# Tuning a nanobody against YloU

The target was the alkaline shock family protein YloU from Pseudonocardia: MPDVPDRAADVAAAVLAHPDIARLDGGPFGTVASYRPGRRRLLGVRIGAGDEPVELAVVVRLGTPLPQLAEELGAVVRGVLGPVPVEVTFSDVVSAPGPAAARPGGDRPDP

The starting nanobody (VHH) was: QVQLVESGGRLVQTGGSLRLSCAASGDLSSIAVVGWFRQAPGKEREFVAAIPVPRDLPYYADSVAGRFTISRDNAKNTVALQMNSLKPEDTAIYYCAARYPEGENPDNTYWGQGTQVTVSS

Structure prediction before any mutation:
């Protein structure tokens, strides 16, 4: 049990560490997900079989040009998984945060 | 859900060092990322640093890269931000944040109360 890595969770955590990523989602068709025994469905990361690309589906902040961000995210995934092809879907773009919109979390007061 | 408490903020001189700490409690098993943001008066909250929980792969804002180091102590459920070579522009309230991997919940990030860092010239 403790020596079986959760690679999809590792990828998700690394992707969410990127400041231009607002959240993971399932993509336009809800199909980008990982199913792990005994755990909730993980949206936004799908590690395919064999040499299939790793799929990401993300909601991003507007800022970095999307081609550059896709390359940065590919590098993030390859830093976790090694040399694999990566396909990134940008499911939505949210406005750049103002002071009140910096995703304050559910238990914070409204600014 | 997680509760976060920052500590360590204080007044320091330019060129000085300071270590912030963030203690986490509550639902820790599903957290994907812990990080630090800061907000100076009259400015937008900005990203400082983040570290994925399962792996030691930190990410830094360009403005702090090489000067700040984020680290994690899983045994103590804490995340630290070591801040070196401090400058007056580092003056801000520093917030700890934790992000869960749930992609369709817009409230997947939880914040601490903040700790004030003031860098004097």
């Amino acid at each position: 049990m403790p020596d079986v890595p959760d690679r999809a969770a590792d990828v998700a955590a690394a992707v969410l560490a990127h400041p231009d990523i607002a959240r993971l989602d399932g993509g336009p068709f809800g199909t980008v997900a990982s199913y792990r025994p005994g755990r909730r469905r993980l949206l936004g990361v799908r590690i395919g079989a064999g040499d299939e690309p790793v799929e990401l589906a993300v909601v991003v902040r507007l800022g970095t040009p999307l081609p550059q961000l896709a390359e940065e995210l590919g590098a993030v995934v390859r830093g976790v998984l090694g040399p694999v092809p990566v396909e990134v879907t940008f499911s939505d773009v949210v406005s750049a945060p103002g002071p009140a919109a910096a995703r304050p979390g559910g238990d914070r007061p409204d600014p | 859900q997680v509760q976060l408490v920052e500590s360590g903020g204080r007044l320091v001189q330019t060129g000085g060092s300071l270590r912030l700490s963030c203690a986490a409690s509550g639902d820790l098993s599903s957290i994907a990322v812990v990080g630090w943001f800061r907000q100076a008066p009259g400015k937008e909250r900005e990203f400082v640093a983040a570290i994925p929980v399962p792996r030691d792969l930190p990410y830094y804002a360009d403005s702090v890269a090489g000067r700040f180091t984020i680290s994690r102590d899983n045994a103590k459920n804490t995340v630290a931000l070591q801040m070196n070579s401090l400058k007056p522009e580092d003056t801000a309230i520093y917030y700890c944040a934790a992000r869960y991997p749930e992609g369709e919940n817009p409230d997947n990030t939880y914040w601490g109360q903040g700790t004030q860092v003031t860098v004097s010239s």

The site centered on a target helix bearing D10, A13, A14, L16 and A17, followed by H18, P19, I21 and A22. Nearby lay the helical V76 and V80, and strands carrying R36, R40, L42 and R61. Numbering is sequential along each chain, not by an antibody scheme. All structures and outcomes here were predicted by computer, not measured in a laboratory.

## CDR2 and the alanine-rich helix

The first mutant was P52Y+R55M, in CDR2. P52 had rested on the target's A13, A14 and A17, while R55 formed a salt bridge with D10 and touched V80. Predicted binding was greatly reduced. No reliable pose emerged; tyrosine may have crowded the helix, and methionine could not pair with an aspartate.

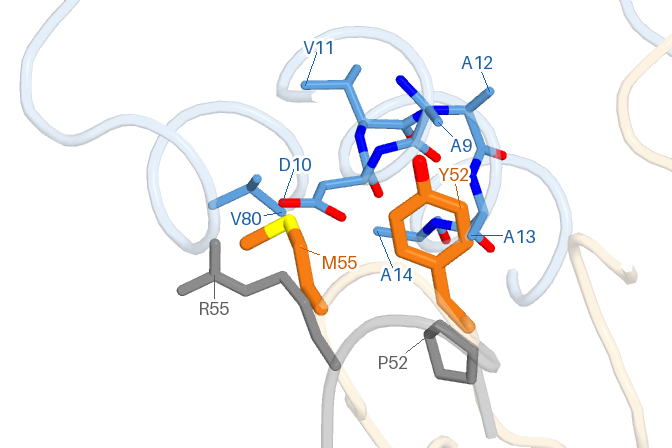
P52Y+R55M overlaid on the earlier pose near target D10, A13 and A14, with old side chains gray, new ones orange and target residues blue. The close-ups each come from a single predicted structure, whose polar contacts are dashed; the text goes by what most predictions agree on, which may be fewer bonds.

In Y59I+R99T, CDR2's Y59 had hydrogen-bonded to target H18 and touched P19, and CDR3's R99 had hydrogen-bonded to the backbone of target L16, I21 and A22. The predicted effect was strongly negative. The model could not place this mutant with confidence, perhaps because neither shorter side chain could supply those bonds.

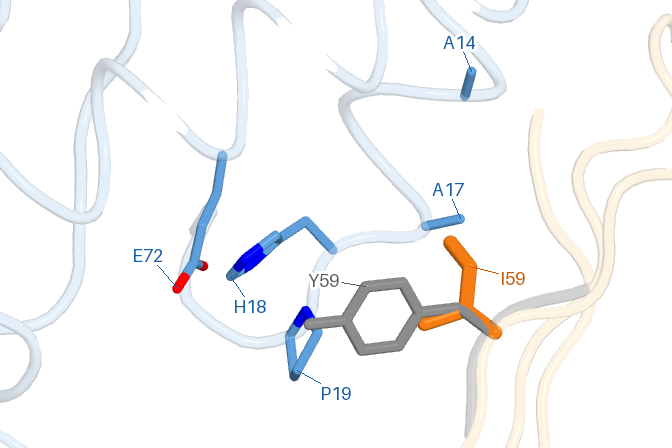
Y59I overlaid on the earlier pose, beside target H18 and P19.

L57F+Y59F changed a leucine that grazed target V80, along with the tyrosine at H18 and P19. It was inferior by the score. Its pose was uncertain, so contacts offered no explanation.

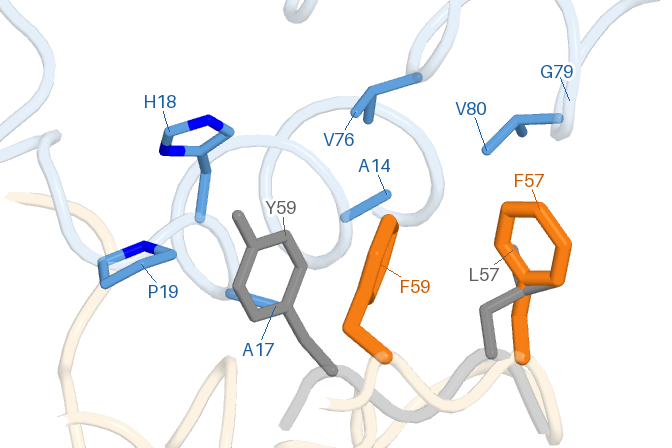
L57F+Y59F near target H18, P19 and V80.

P52V+P54G replaced the prolines lying on the target helix, P52 at A13, A14 and A17, and P54 at D10 and A13. This was expected to reduce affinity sharply. No dependable pose was found; losing both rings may have loosened CDR2.

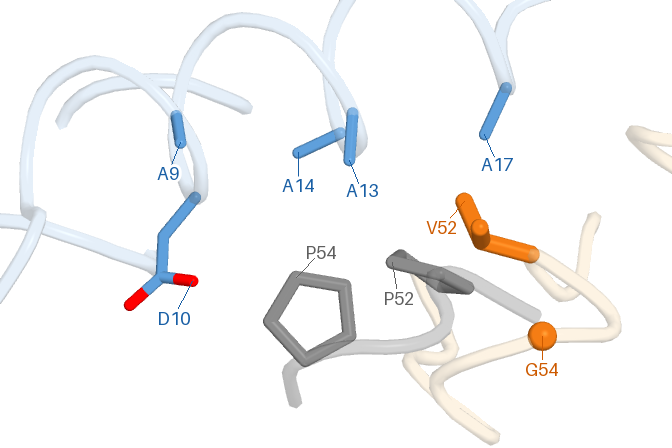
P52V+P54G along target D10, A13, A14 and A17.

## CDR3 and CDR2 around the site

N105G+T109R altered CDR3, where N105 had no lasting contact and T109 only brushed target R103. Predicted binding improved, and this mutant became the current lead. G105 made no stable contact either, and R109 sat near the like-charged target R61, so the contacts did not explain the gain.

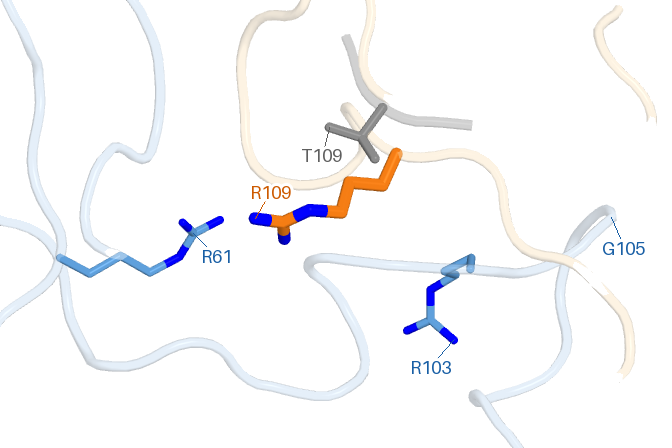
T109R with target R61 and R103.

L57A+P101A trimmed two lightly engaged residues: L57 near target A14, G79 and V80, and CDR3's P101 near L16, L24 and L42. The predicted effect was negative. A57 lost touch with the target, while A101 still skimmed L16 and L42. In the shifted pose, binder E102 gained a salt bridge to R36, but R55 lost its bonds to D10 and V80, which probably cost more.

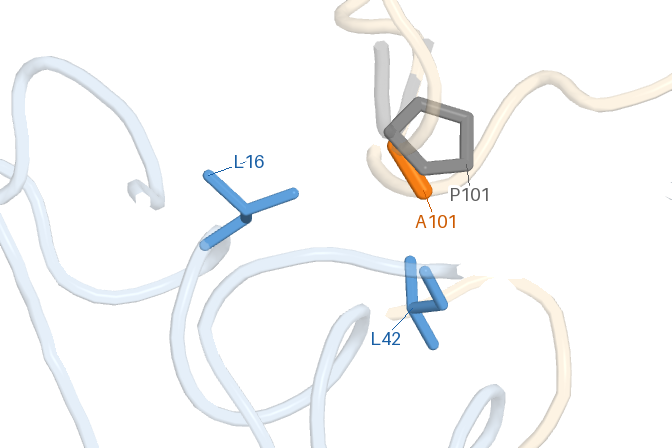
P101A beside target L16 and L42.

Before P52A+R55H, P52 covered target A13, A14 and A17, and R55 held both D10 and the V80 backbone. The pair was expected to reduce affinity. The pose moved, A52 touched only A13, and H55 hydrogen-bonded to D10 without a salt bridge. Either swap could have been responsible.

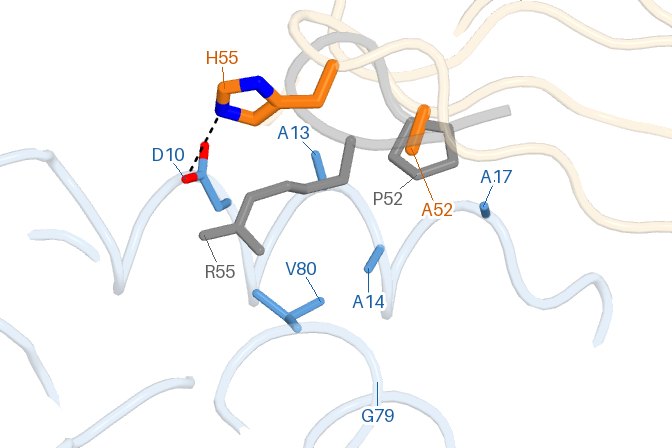
P52A+R55H near target D10, A13 and V80.

Y59F+P101L changed a tyrosine lying against target A17, H18, P19 and V76, and the proline loosely meeting L16, L24 and L42. It was superior by the score and became the current lead. F59 kept the same neighbors, while L101 settled onto A9, A12 and L42. As the pose adjusted, binder E102 gained a salt bridge to R36, though V33 left A13 and A50 left A17. Leucine plausibly filled a nonpolar patch, but neither swap was tested alone.

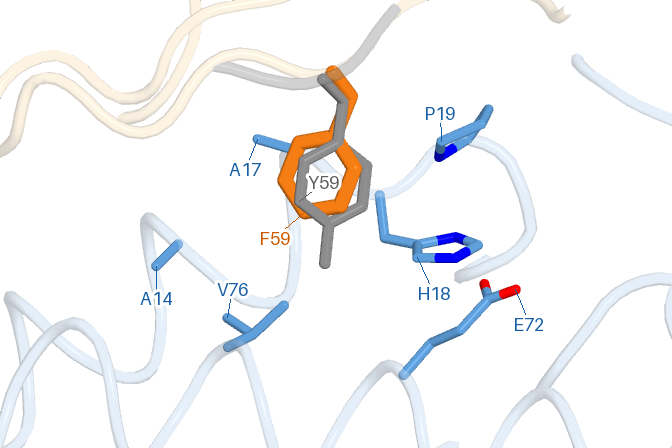
Y59F among target A17, H18, P19 and V76.

## CDR2 between D10 and V76

P52A alone removed the ring that lay on target A13, A14 and A17. It was expected to enhance affinity, and was carried forward. A52 retained A13 and A14, and the binder shifted so that F59 reached A14 while leaving H18 and P19. A small side chain probably let the loop seat better on the flat alanine surface. This cast suspicion on R55H in the earlier pair, though the background had since changed.

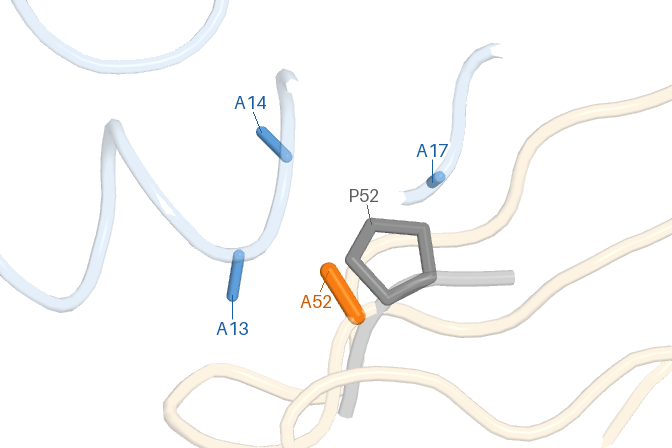
P52A against target A13, A14 and A17.

In P54T+F59Y, P54 had touched target A13, and F59 had covered A14, A17 and V76. Predicted binding fell steeply. T54 hydrogen-bonded to D10, but the pose changed and Y59 merely grazed A17. The new bond apparently could not repay the lost nonpolar packing.

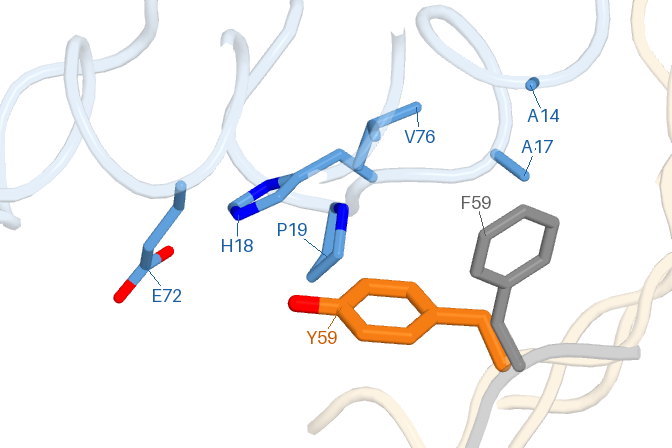
F59Y near target A14, A17 and V76.

P54T+G103E again replaced the proline on target A13, together with a CDR3 glycine lacking stable contacts. This mutant was inferior to the current lead by the score. T54 again bonded to D10, and E103 found no steady partner. Losing proline's packing or glycine's flexibility might explain the decline.

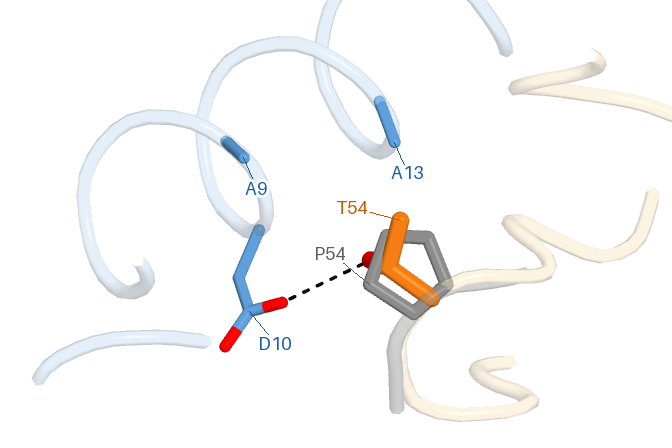
P54T beside target D10 and A13.

R55H+F59Y changed the arginine linking target D10 and V80, and the ring on A14, A17 and V76. The predicted effect was negative. In an altered pose, Y59 packed on A17, H18 and V76 and bonded to the A14 backbone. H55 contacted only D10, and binder P54 left A13. With the tyrosine well engaged, the missing salt bridge seemed the likelier cause.

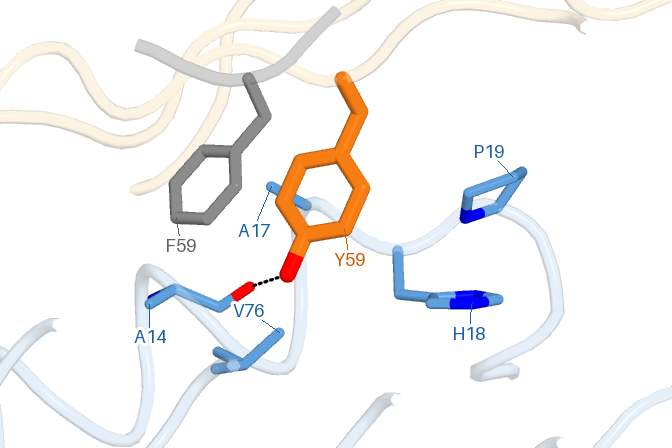
F59Y with target A14, A17, H18 and V76.

## The two ends of the helix

In R99I+P106E, R99 had bonded to the backbone of target L16, I21 and A22, despite lying near R61, and P106 had brushed A22 and R23. Predicted binding was reduced. I99 packed on L16, E106 hardly met R23, and a pose shift let binder R109 bond to the I21 backbone. That probably replaced only part of R99's network.

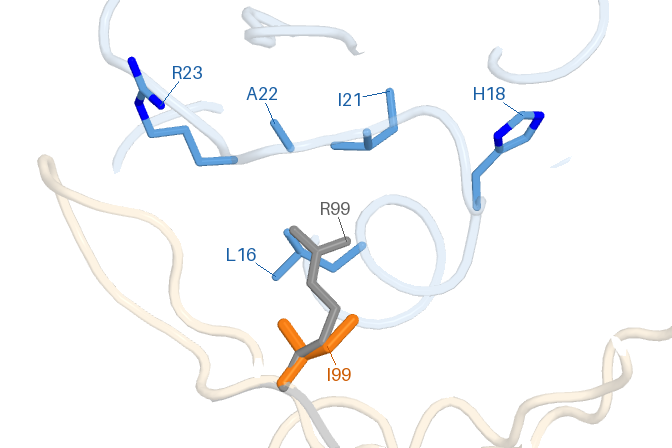
R99I near target L16, I21 and A22.

R55H by itself replaced the arginine that paired with target D10 and bonded to the V80 backbone. It was expected to reduce affinity. H55 touched and hydrogen-bonded to D10, but the salt bridge and V80 bond disappeared, as did P54's contact with A13. Histidine, shorter and mostly neutral, seemed unable to do both of arginine's jobs.

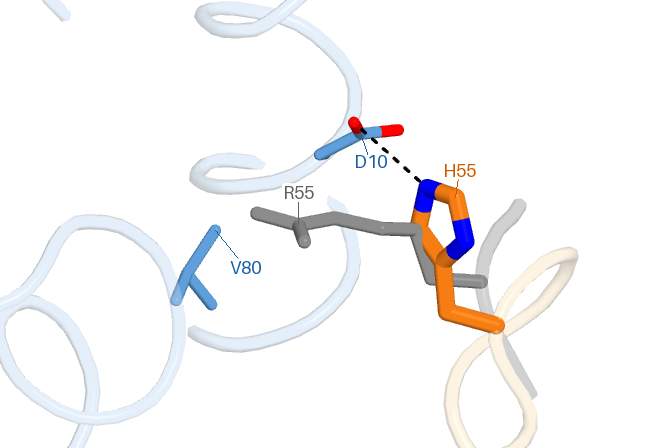
R55H with target D10 and V80.

V33I+R99V changed a CDR1 valine resting on target L16 and A17, and the arginine bonded to the neighboring backbone. By the score it was far inferior. The pose could not be trusted. Valine's side chain donates no hydrogen bonds, and isoleucine may have added crowding.

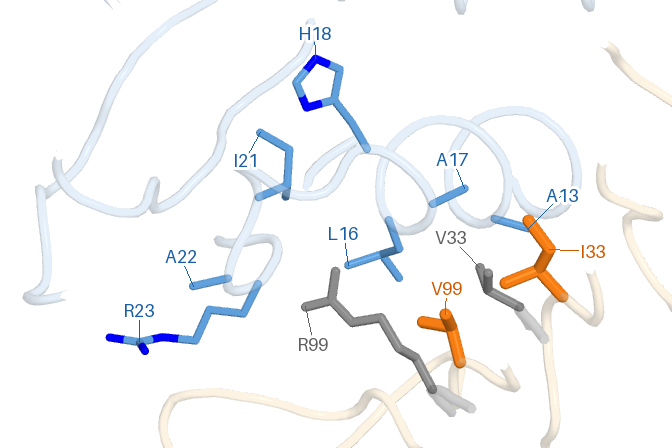
V33I+R99V around target L16, A17, I21 and A22.

V33A shortened that same valine on target L16 and A17. The predicted effect was negative. A33 reached only A17, and although binder R99 now touched L16, the missing methyl groups probably left the interface less well filled.

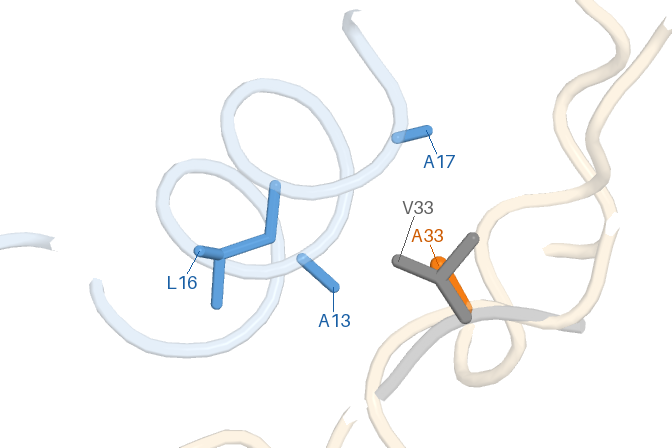
V33A facing target L16 and A17.

R99Y+P106R replaced the arginine bonded to target L16, I21 and A22, and the proline skimming A22 and R23. Predicted binding was much reduced. The model settled on no convincing pose. Tyrosine likely could not reproduce arginine's bonds, and R106 may have been repelled by R23.

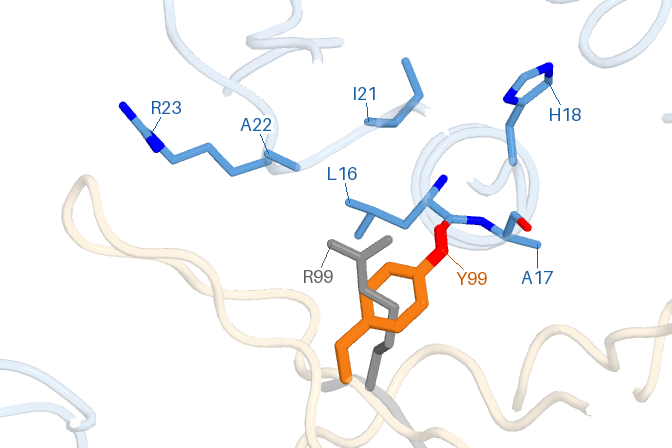
R99Y near target L16, I21 and A22.

## CDR3 and the target's arginines

D107P removed an aspartate that formed a salt bridge with target R61 and touched P97. This swap was expected to reduce affinity. The binder moved, P107 lay against target R23 and D110, and E102 lost its bridge to R36. Losing both charge pairs probably outweighed the new packing.

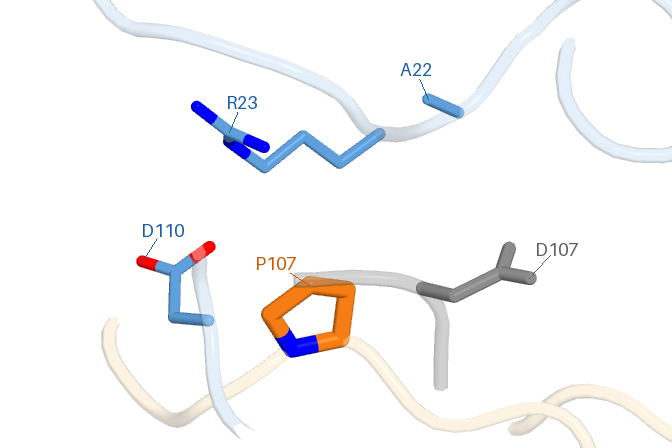
D107P near target R23 and D110, with the old binder overlaid on the new pose.

E102F replaced the glutamate that bridged target R36 and R40. Predicted binding was essentially unchanged, and the current lead stayed. F102 packed on R40 and L42 in a shifted pose, while binder P54 left A13. Aromatic packing apparently offset the lost salt bridges.

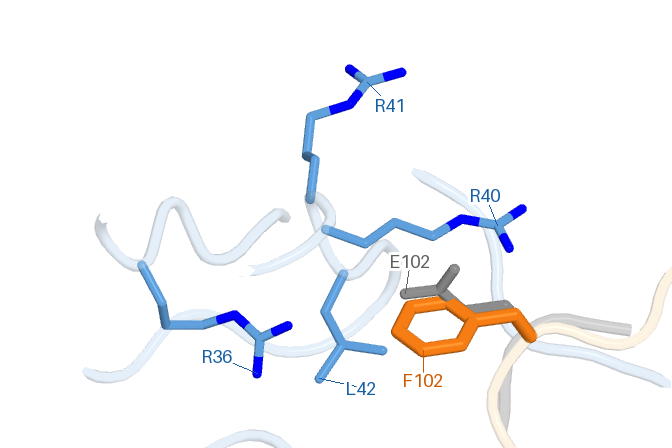
E102F among target R36, R40 and L42.

## What the target wants

The best design carried P52A+Y59F+P101L+N105G+T109R. It was far superior to the start by the score, with a moderately confident predicted interface. Its sequence was: QVQLVESGGRLVQTGGSLRLSCAASGDLSSIAVVGWFRQAPGKEREFVAAIAVPRDLPFYADSVAGRFTISRDNAKNTVALQMNSLKPEDTAIYYCAARYLEGEGPDNRYWGQGTQVTVSS

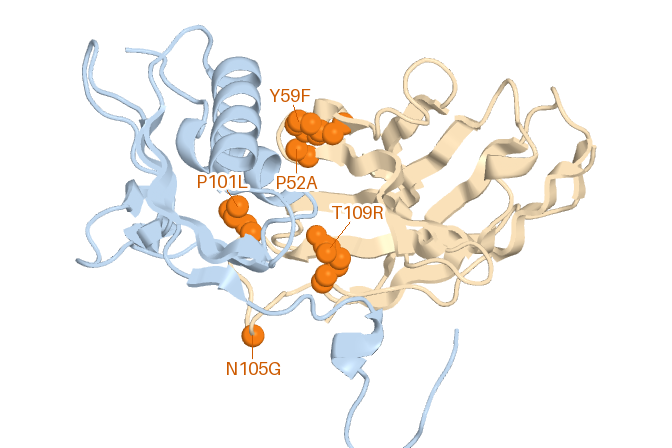
The final complex, with the target pale blue, the binder pale orange and the side chains changed from the start as orange spheres.

The predictions favored a close nonpolar fit along the target helix: binder valine at 33 against L16 and A17, and a small alanine at 52 against A13 and A14. Proline at 54, phenylalanine at 59 and leucine at 101 completed that surface, though their evidence came from paired swaps.

Around it, the predictions favored arginine at binder position 55 for target D10 and the V80 backbone, and aspartate at 107 for R61. Arginine at 99 also appeared important for the L16, I21 and A22 backbone: every mutant replacing it fared worse, although each carried a second swap. Position 102 accepted glutamate or phenylalanine, while the benefit of N105G+T109R remained unexplained.

The changes to avoid, by these predictions, were shrinking V33, giving up the salt bridges at 55 or 107, and probably replacing R99 or the proline at 54. A new hydrogen bond alone was no sign of a better design.